# Reading a nanobody interface, one mutant at a time

Target, a type II toxin-antitoxin system RelE/ParE family toxin from Sphingomonas: MGASGGDQAALAGRTRPVKVRWSARATADVQRLWLFAADRDIGLAERLEDELRQRAELLAAFPNMGRRISDNGHREISLVNLQCILRYRLADDVILIIRVHHARENRETP

Starting nanobody: QVQLVESGGGLVQAGGSLRLSCAASGYTFSIVAYGWYRQAPGKERELVAGIILPRGLYYYADSVKGRFTISRDNAKNTVYLQMNSLKPEDTAVYYCAAKQDIYSYNNYWGQGTQVTVSS

Every structure and every binding outcome here is computed; no laboratory affinity measurement stands behind any of them.

## 1. Tyr58Gly + Tyr105Lys + Tyr108Val

Problem: Counting sequentially along the nanobody, we swap Tyr58 in CDR2 and Tyr105 and Tyr108 in CDR3. What do the three swaps do to the interaction with the target?

Solution: They are predicted to loosen it, so the starting design stays the running best. Neither the start nor the mutant settles into a pose we can trust, so no contact at these positions can be read. Three aromatic side chains disappear together, which may matter, but the contacts cannot confirm it.

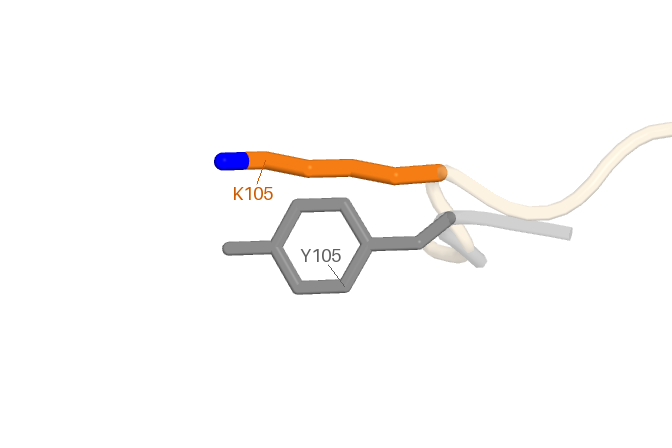
Close-up of Tyr105Lys, with the old side chain gray, the new one orange and the old binder laid onto the new pose; target residues are blue in these views, but none lies close enough to be drawn here. Only one of the repeated predictions is pictured each time, with dashes for its possible hydrogen bonds; the text goes by what most predictions agree on, which may be fewer bonds.

## 2. Gly35Ser + Tyr59Leu + Asn106Glu

Problem: Now one swap falls in each loop: Gly35 in CDR1, Tyr59 in CDR2, Asn106 in CDR3. Would this count as an affinity-maturing change?

Solution: No, the prediction is that it erodes affinity, and the start is kept. Again there is no dependable pose before or after. The mutant adds a small polar group, trades an aromatic ring for an aliphatic chain and introduces a negative charge, and nothing tells us which of these hurts.

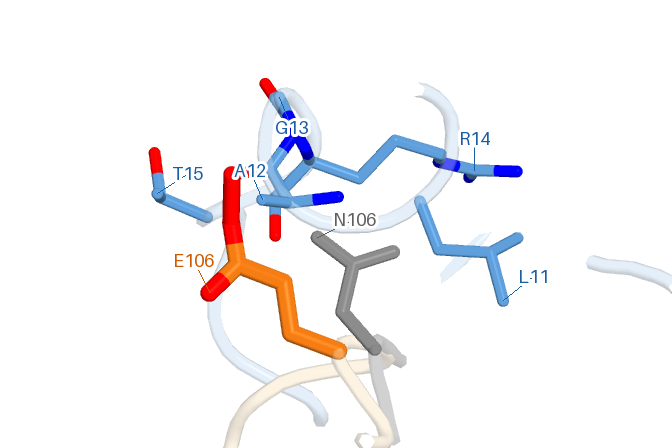
Close-up of Asn106Glu, with target residues Leu11, Ala12, Gly13, Arg14 and Thr15 drawn.

## 3. Lys99Tyr + Tyr105Phe + Tyr108Trp

Problem: All three swaps sit in CDR3, and all three end in an aromatic residue. If this mutant were built, would it beat the running best at binding the target?

Solution: Probably not; it is expected to fall short, and the start remains. Position 108 keeps an aromatic ring this time and the mutant still loses. One possible cause is the positive charge given up at Lys99, but without a reliable pose that is only a suspicion.

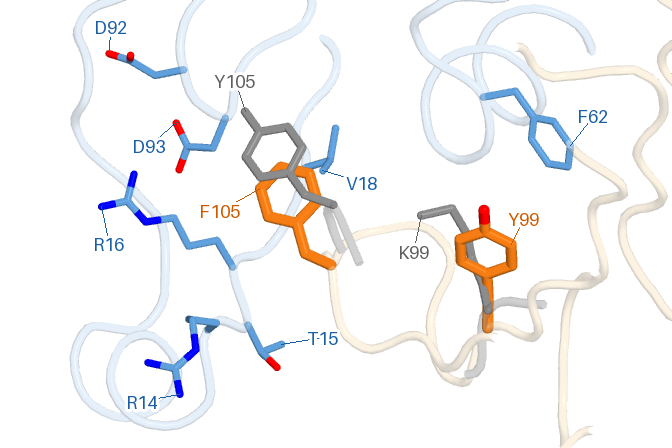
Close-up of Tyr105Phe and Lys99Tyr, with target residues including Arg14, Arg16, Val18, Phe62 and Asp92 drawn.

## 4. Tyr58Gln + Tyr59Trp + Tyr108Leu

Problem: Two neighbours in CDR2 change, Tyr58 to a polar chain and Tyr59 to a larger ring, while Tyr108 in CDR3 becomes aliphatic. What is the likely effect?

Solution: Likely a loss in predicted binding, so nothing is carried forward. The models give no trustworthy contacts for either version. At Tyr59, neither leucine nor the bulkier tryptophan has appeared in a winning mutant, though each came with other swaps.

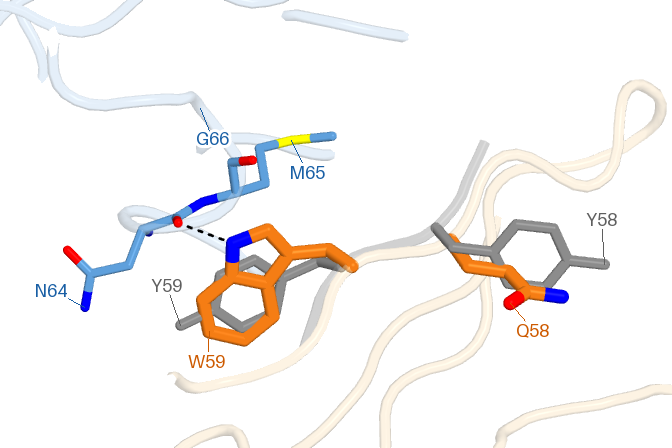
Close-up of Tyr59Trp and Tyr58Gln, with the old binder laid onto the new pose and target residues Asn64, Met65 and Gly66 drawn.

## 5. Gly50Ser + Tyr59Ser + Tyr108Asn

Problem: Gly50 and Tyr59 in CDR2 both become serine, and Tyr108 in CDR3 becomes asparagine. How would you summarise the consequence for binding?

Solution: Reduced binding, by prediction; the start stands. With no settled pose, the contacts offer no explanation. Losing aromatic bulk cannot be the whole story, because tryptophan at 59 and at 108 also sits in losing mutants.

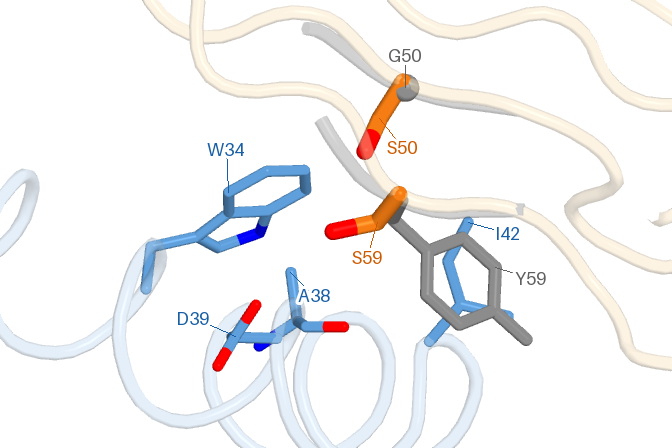
Close-up of Tyr59Ser and Gly50Ser, with the old binder laid onto the new pose and target residues Trp34, Ala38, Asp39 and Ile42 drawn.

## 6. Tyr27Val + Ser104Tyr

Problem: Tyr27 in CDR1 loses its ring, and Ser104 in CDR3 gains one. Is this mutant worth pursuing for binding?

Solution: Yes, it is predicted to bind better, and both swaps go into the running best. A readable pose now appears. In it, Tyr104 lies against the target's Pro17, while Val27 makes no lasting contact. An aromatic ring against a proline is a favourable nonpolar pairing, so Tyr104 may be helping, but the two swaps are not separated.

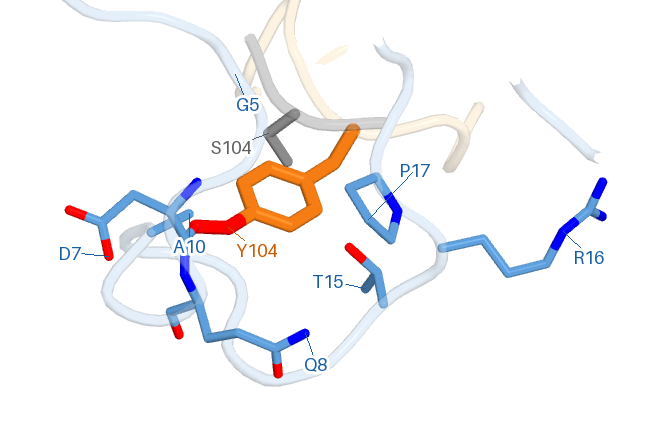
Close-up of Ser104Tyr, with target residues including Gln8, Thr15, Arg16 and Pro17 drawn.

## 7. Asp101Glu + Tyr103Trp

Problem: In CDR3, Asp101 grows slightly and keeps its charge, while Tyr103 becomes a larger aromatic. What does this do to the interaction with the target?

Solution: Nothing notable; the interaction is predicted to hold, and the running best is unchanged. Position 101 has no steady contact in either version. Residue 103 keeps its backbone-to-backbone hydrogen bond with the target's Val18 and its packing on Ala60, and tryptophan also packs on Val18. The pose shifts, too. Keeping an aromatic ring probably preserves most of what Tyr103 offers.

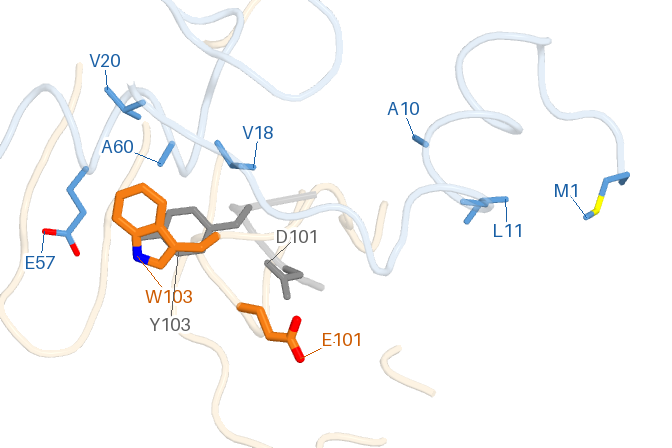
Close-up of Tyr103Trp and Asp101Glu, with target residues including Leu11, Val18, Glu57 and Ala60 drawn.

## 8. Tyr103Phe + Tyr105Trp

Problem: Two CDR3 tyrosines each give way to another aromatic. Would this be an affinity-maturing change?

Solution: No, it is predicted to erode affinity, and by a large margin; the running best stays. There, Tyr103 bonds through its backbone to the target's Val18 and packs on Ala60, while Tyr105 packs on Val18 and Pro63. The mutant has no reliable pose to set against this. Phenylalanine lacks tyrosine's hydroxyl and tryptophan is bulkier, so either could be at fault.

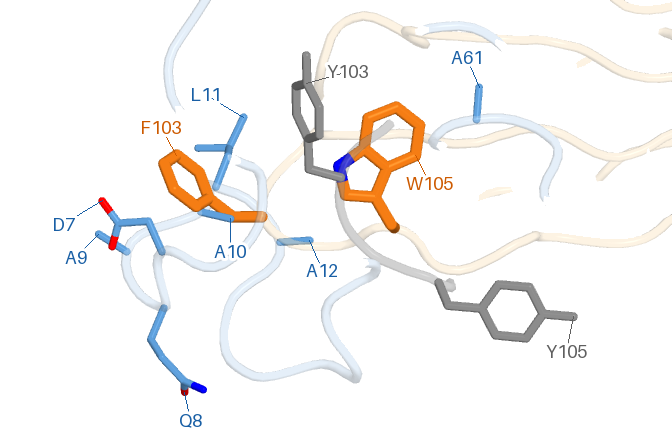
Close-up of Tyr105Trp and Tyr103Phe, with the variant laid onto the earlier design's pose and target residues including Asp7, Gln8, Leu11 and Ala61 drawn.

## 9. Gln100Leu + Ile102Ala + Tyr105Ile

Problem: Three more CDR3 positions change: Gln100 turns nonpolar, Ile102 shrinks, and Tyr105 loses its ring. Built as a protein, would this mutant beat the running best?

Solution: Probably not; the prediction has it falling short, and the running best is kept. Before the swaps, Ile102 packs on the target's Glu57 and Ala61, Tyr105 on Val18 and Pro63, and Gln100 on nothing steady. Afterwards the pose is unreliable. Alanine has less nonpolar surface than isoleucine, which plausibly weakens the packing at 102.

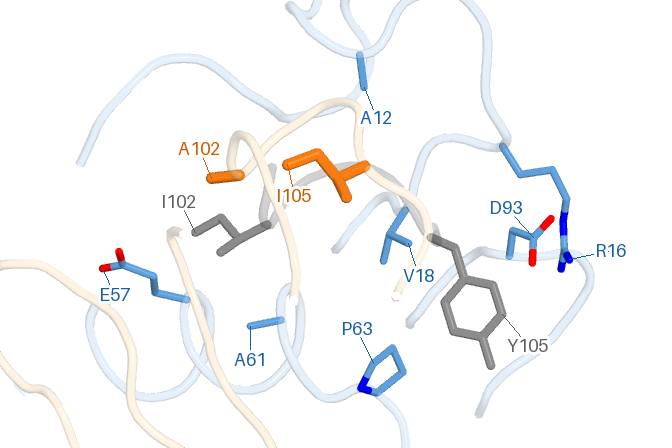
Close-up of Tyr105Ile and Ile102Ala, with the variant laid onto the earlier design's pose and target residues including Val18, Glu57, Ala61 and Pro63 drawn.

## 10. Tyr58Lys + Tyr103Arg

Problem: A tyrosine in CDR2 and another in CDR3 both become positively charged. What is the likely effect?

Solution: Likely a loss in predicted binding; neither swap is kept. Tyr58 only grazes the target's Leu58, whereas Tyr103 packs on Ala60 and holds the backbone bond to Val18. No dependable pose survives. Charged chains gain little beside such nonpolar neighbours, though uncharged phenylalanine at 103 also appears in a losing mutant.

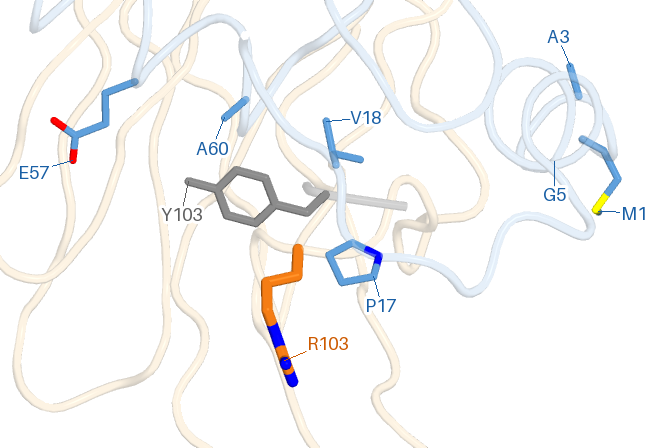
Close-up of Tyr103Arg, with target residues including Pro17, Val18, Glu57 and Ala60 drawn.

## 11. Ile52Leu + Leu57Trp + Asn106Leu

Problem: CDR2 takes a subtle swap at Ile52 and a bulky one at Leu57, while Asn106 in CDR3 turns nonpolar. What is the consequence for binding?

Solution: Reduced binding, as modelled, so the running best holds its place. In it, Ile52 packs on the target's Glu57, Leu58 and Ala61, Leu57 packs on Gln54, Glu57 and Leu58, and Asn106 lightly meets Thr15. The mutant's pose cannot be trusted. Tryptophan may simply be too large for the space Leu57 fills, but the other two swaps are not cleared.

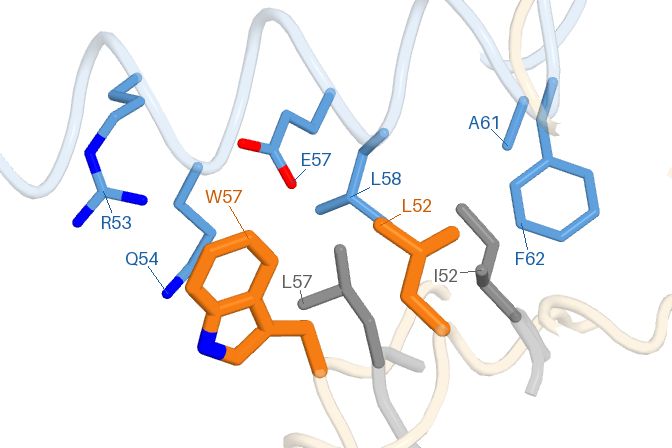
Close-up of Ile52Leu and Leu57Trp, with target residues including Gln54, Glu57, Leu58 and Ala61 drawn.

## 12. Val32Ala + Tyr104Thr + Asn106Asp

Problem: Val32 in CDR1 shrinks, Tyr104 in CDR3 becomes a small polar residue, and nearby Asn106 gains a negative charge. Is the mutant worth pursuing?

Solution: Yes, it is predicted to bind better, and all three swaps are carried forward. Position 32 touches nothing steadily before or after. Residue 104 moves from the target's Pro17 to Thr15 as the pose shifts, and Asp106 brushes Arg14, Thr15 and Arg16. A negative charge near two arginines should be welcome, yet glutamate at 106 sat in a losing mutant, so charge alone does not guarantee a gain.

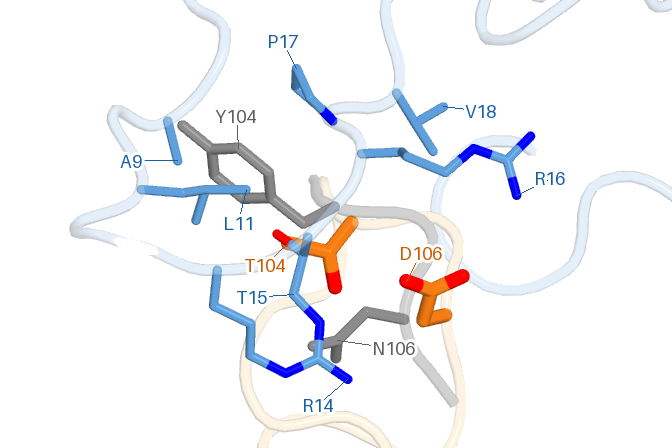
Close-up of Tyr104Thr and Asn106Asp, with target residues including Arg14, Thr15, Arg16 and Pro17 drawn.

## 13. Tyr34Arg + Arg55Met + Leu57Ala

Problem: Tyr34 in CDR1 gains a charge, Arg55 in CDR2 loses one, and Leu57 in CDR2 is cut back. What does this do to the interaction?

Solution: It is predicted to loosen it badly, and the running best stays. Arg55 had formed a salt bridge with the target's Glu57, Leu57 had packed on Gln54 and Leu58, and Tyr34 had just reached Phe62. None of this can be traced in the mutant's uncertain pose. Methionine cannot form a salt bridge, so losing that charge pair is a likely contributor.

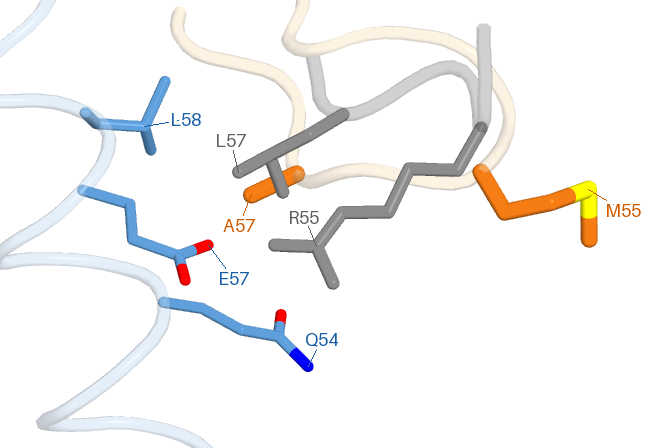
Close-up of Leu57Ala and Arg55Met, with target residues Gln54, Glu57 and Leu58 drawn.

## 14. Ala33Ser + Tyr105Arg + Asn107Glu

Problem: Ala33 in CDR1 becomes polar, and in CDR3 Tyr105 turns positive while Asn107 turns negative. Does this mature affinity?

Solution: Yes, by prediction it does, and all three swaps join the running best. Arg105 keeps the backbone-to-backbone bond with the target's Arg16 but gives up packing on Val18 and Pro63, and it sits near Arg16's like charge. Ser33 and Glu107 make only light contacts, around Ala61. Meanwhile the side chain of Lys99 now hydrogen-bonds to the backbone of Ala60 and Ala61, and that of Asp106 to the backbone of Arg16. These polar gains may outweigh the lost packing.

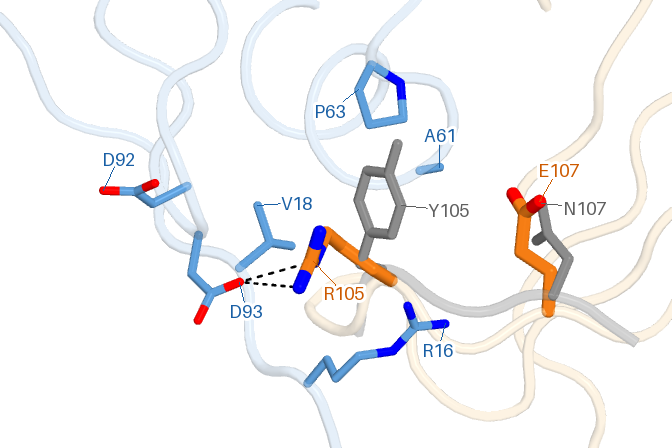
Close-up of Tyr105Arg and Asn107Glu, with target residues including Arg16, Val18, Ala61 and Pro63 drawn.

## 15. Ala32Val + Arg105Tyr

Problem: Two earlier swaps are reversed, one in CDR1 and one in CDR3. Would this mutant beat the running best?

Solution: Probably not; it is expected to fall short, so Ala32 and Arg105 stay. Tyr105 actually packs more widely, on the target's Arg16, Pro17, Val18, Pro63 and Asp93, and it removes the like-charge clash. But Lys99 loses its bond to Ala61's backbone, and Asp106 loses both its bond to Arg16's backbone and its salt bridge with Arg16. Broader packing apparently does not repay those polar losses. Position 32 has no steady contact either way.

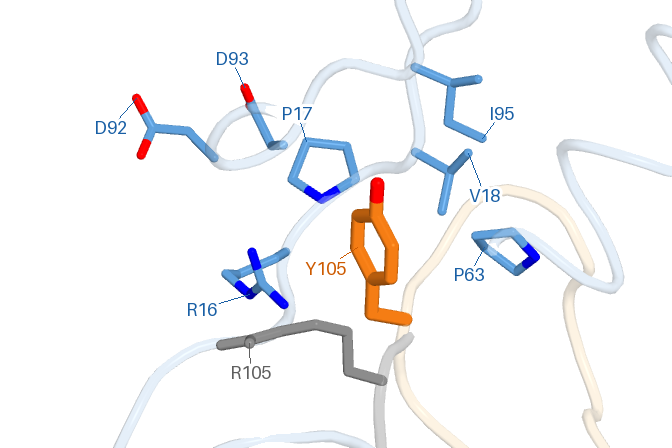
Close-up of Arg105Tyr, with target residues including Arg16, Pro17, Val18, Pro63 and Asp93 drawn.

## 16. Ser33Lys + Tyr59Phe + Tyr103Phe

Problem: Ser33 in CDR1 becomes a long charged chain, while Tyr59 in CDR2 and Tyr103 in CDR3 lose only their hydroxyls. What is the likely effect?

Solution: Likely a large loss in predicted binding, and the running best is untouched. In it, Ser33 lightly meets the target's Ala61 and Phe62, Tyr59 packs on Leu58 and Met65, and Tyr103 packs on Ala60 and bonds to Val18 through its backbone. The mutant offers no pose worth reading. A lysine facing Ala61 and Phe62 is a plausible misfit, but the tyrosine swaps could share the blame.

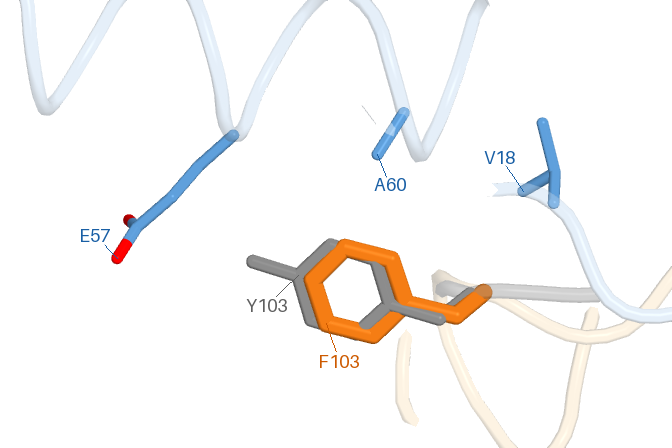
Close-up of Tyr103Phe, with the variant laid onto the earlier design's pose and target residues Val18, Glu57 and Ala60 drawn.

## What this target wants from a binder

The best design overall is the mutant from problem 14, predicted to bind far better than the start, through an interface modelled with moderate confidence.

Final nanobody: QVQLVESGGGLVQAGGSLRLSCAASGVTFSIASYGWYRQAPGKERELVAGIILPRGLYYYADSVKGRFTISRDNAKNTVYLQMNSLKPEDTAVYYCAAKQDIYTRDEYWGQGTQVTVSS

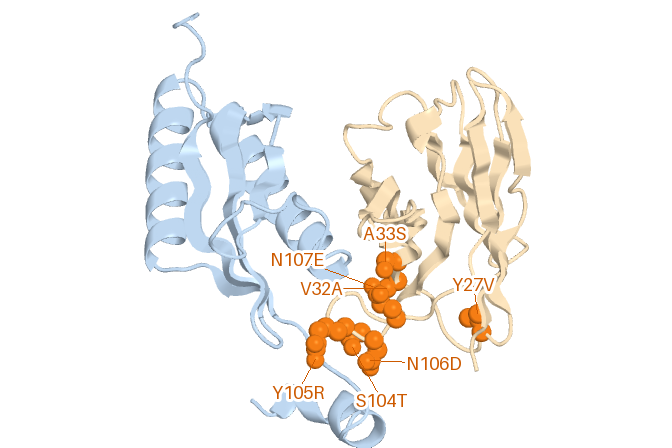
The whole final complex, with the target pale blue, the binder pale orange and the side chains that differ from the start shown as orange spheres.

The predictions favor a nonpolar core with charged and polar contacts around it. Ile52, Leu57 and Ile102 of the binder pack against the target's helix around Gln54, Glu57, Leu58 and Ala61, and call for medium-sized aliphatic chains; every swap tried there sat in a losing mutant. Tyr59 packs on Leu58 and Met65, and leucine, tryptophan, serine and phenylalanine all lost in its place. At 103, tryptophan held level, while phenylalanine and arginine appeared only in losing mutants. The framework's Leu47, never varied, packs on Phe62 and Met65.

Charge should be matched to the target. Arg55 pairs with Glu57, Glu44 with Arg68, and Asp106 with Arg16. Lys99 earns its place by bonding to the backbone of Ala60 and Ala61. A small polar residue suits 104, where threonine bonds to the backbone of Arg16, although tyrosine there also came with a gain.

Position 105 needs the most caution. Arginine is in the best design despite Arg16's like charge, yet lysine lost in the starting design, so its benefit may depend on its neighbours. Tyr108 is best left alone: four different replacements all lost, for reasons the contacts do not show.

What to avoid, then, is cutting back the aliphatic core, removing the charge at Arg55, or trading polar anchors for broader packing. Because nearly every swap came in company, these are leanings rather than rules.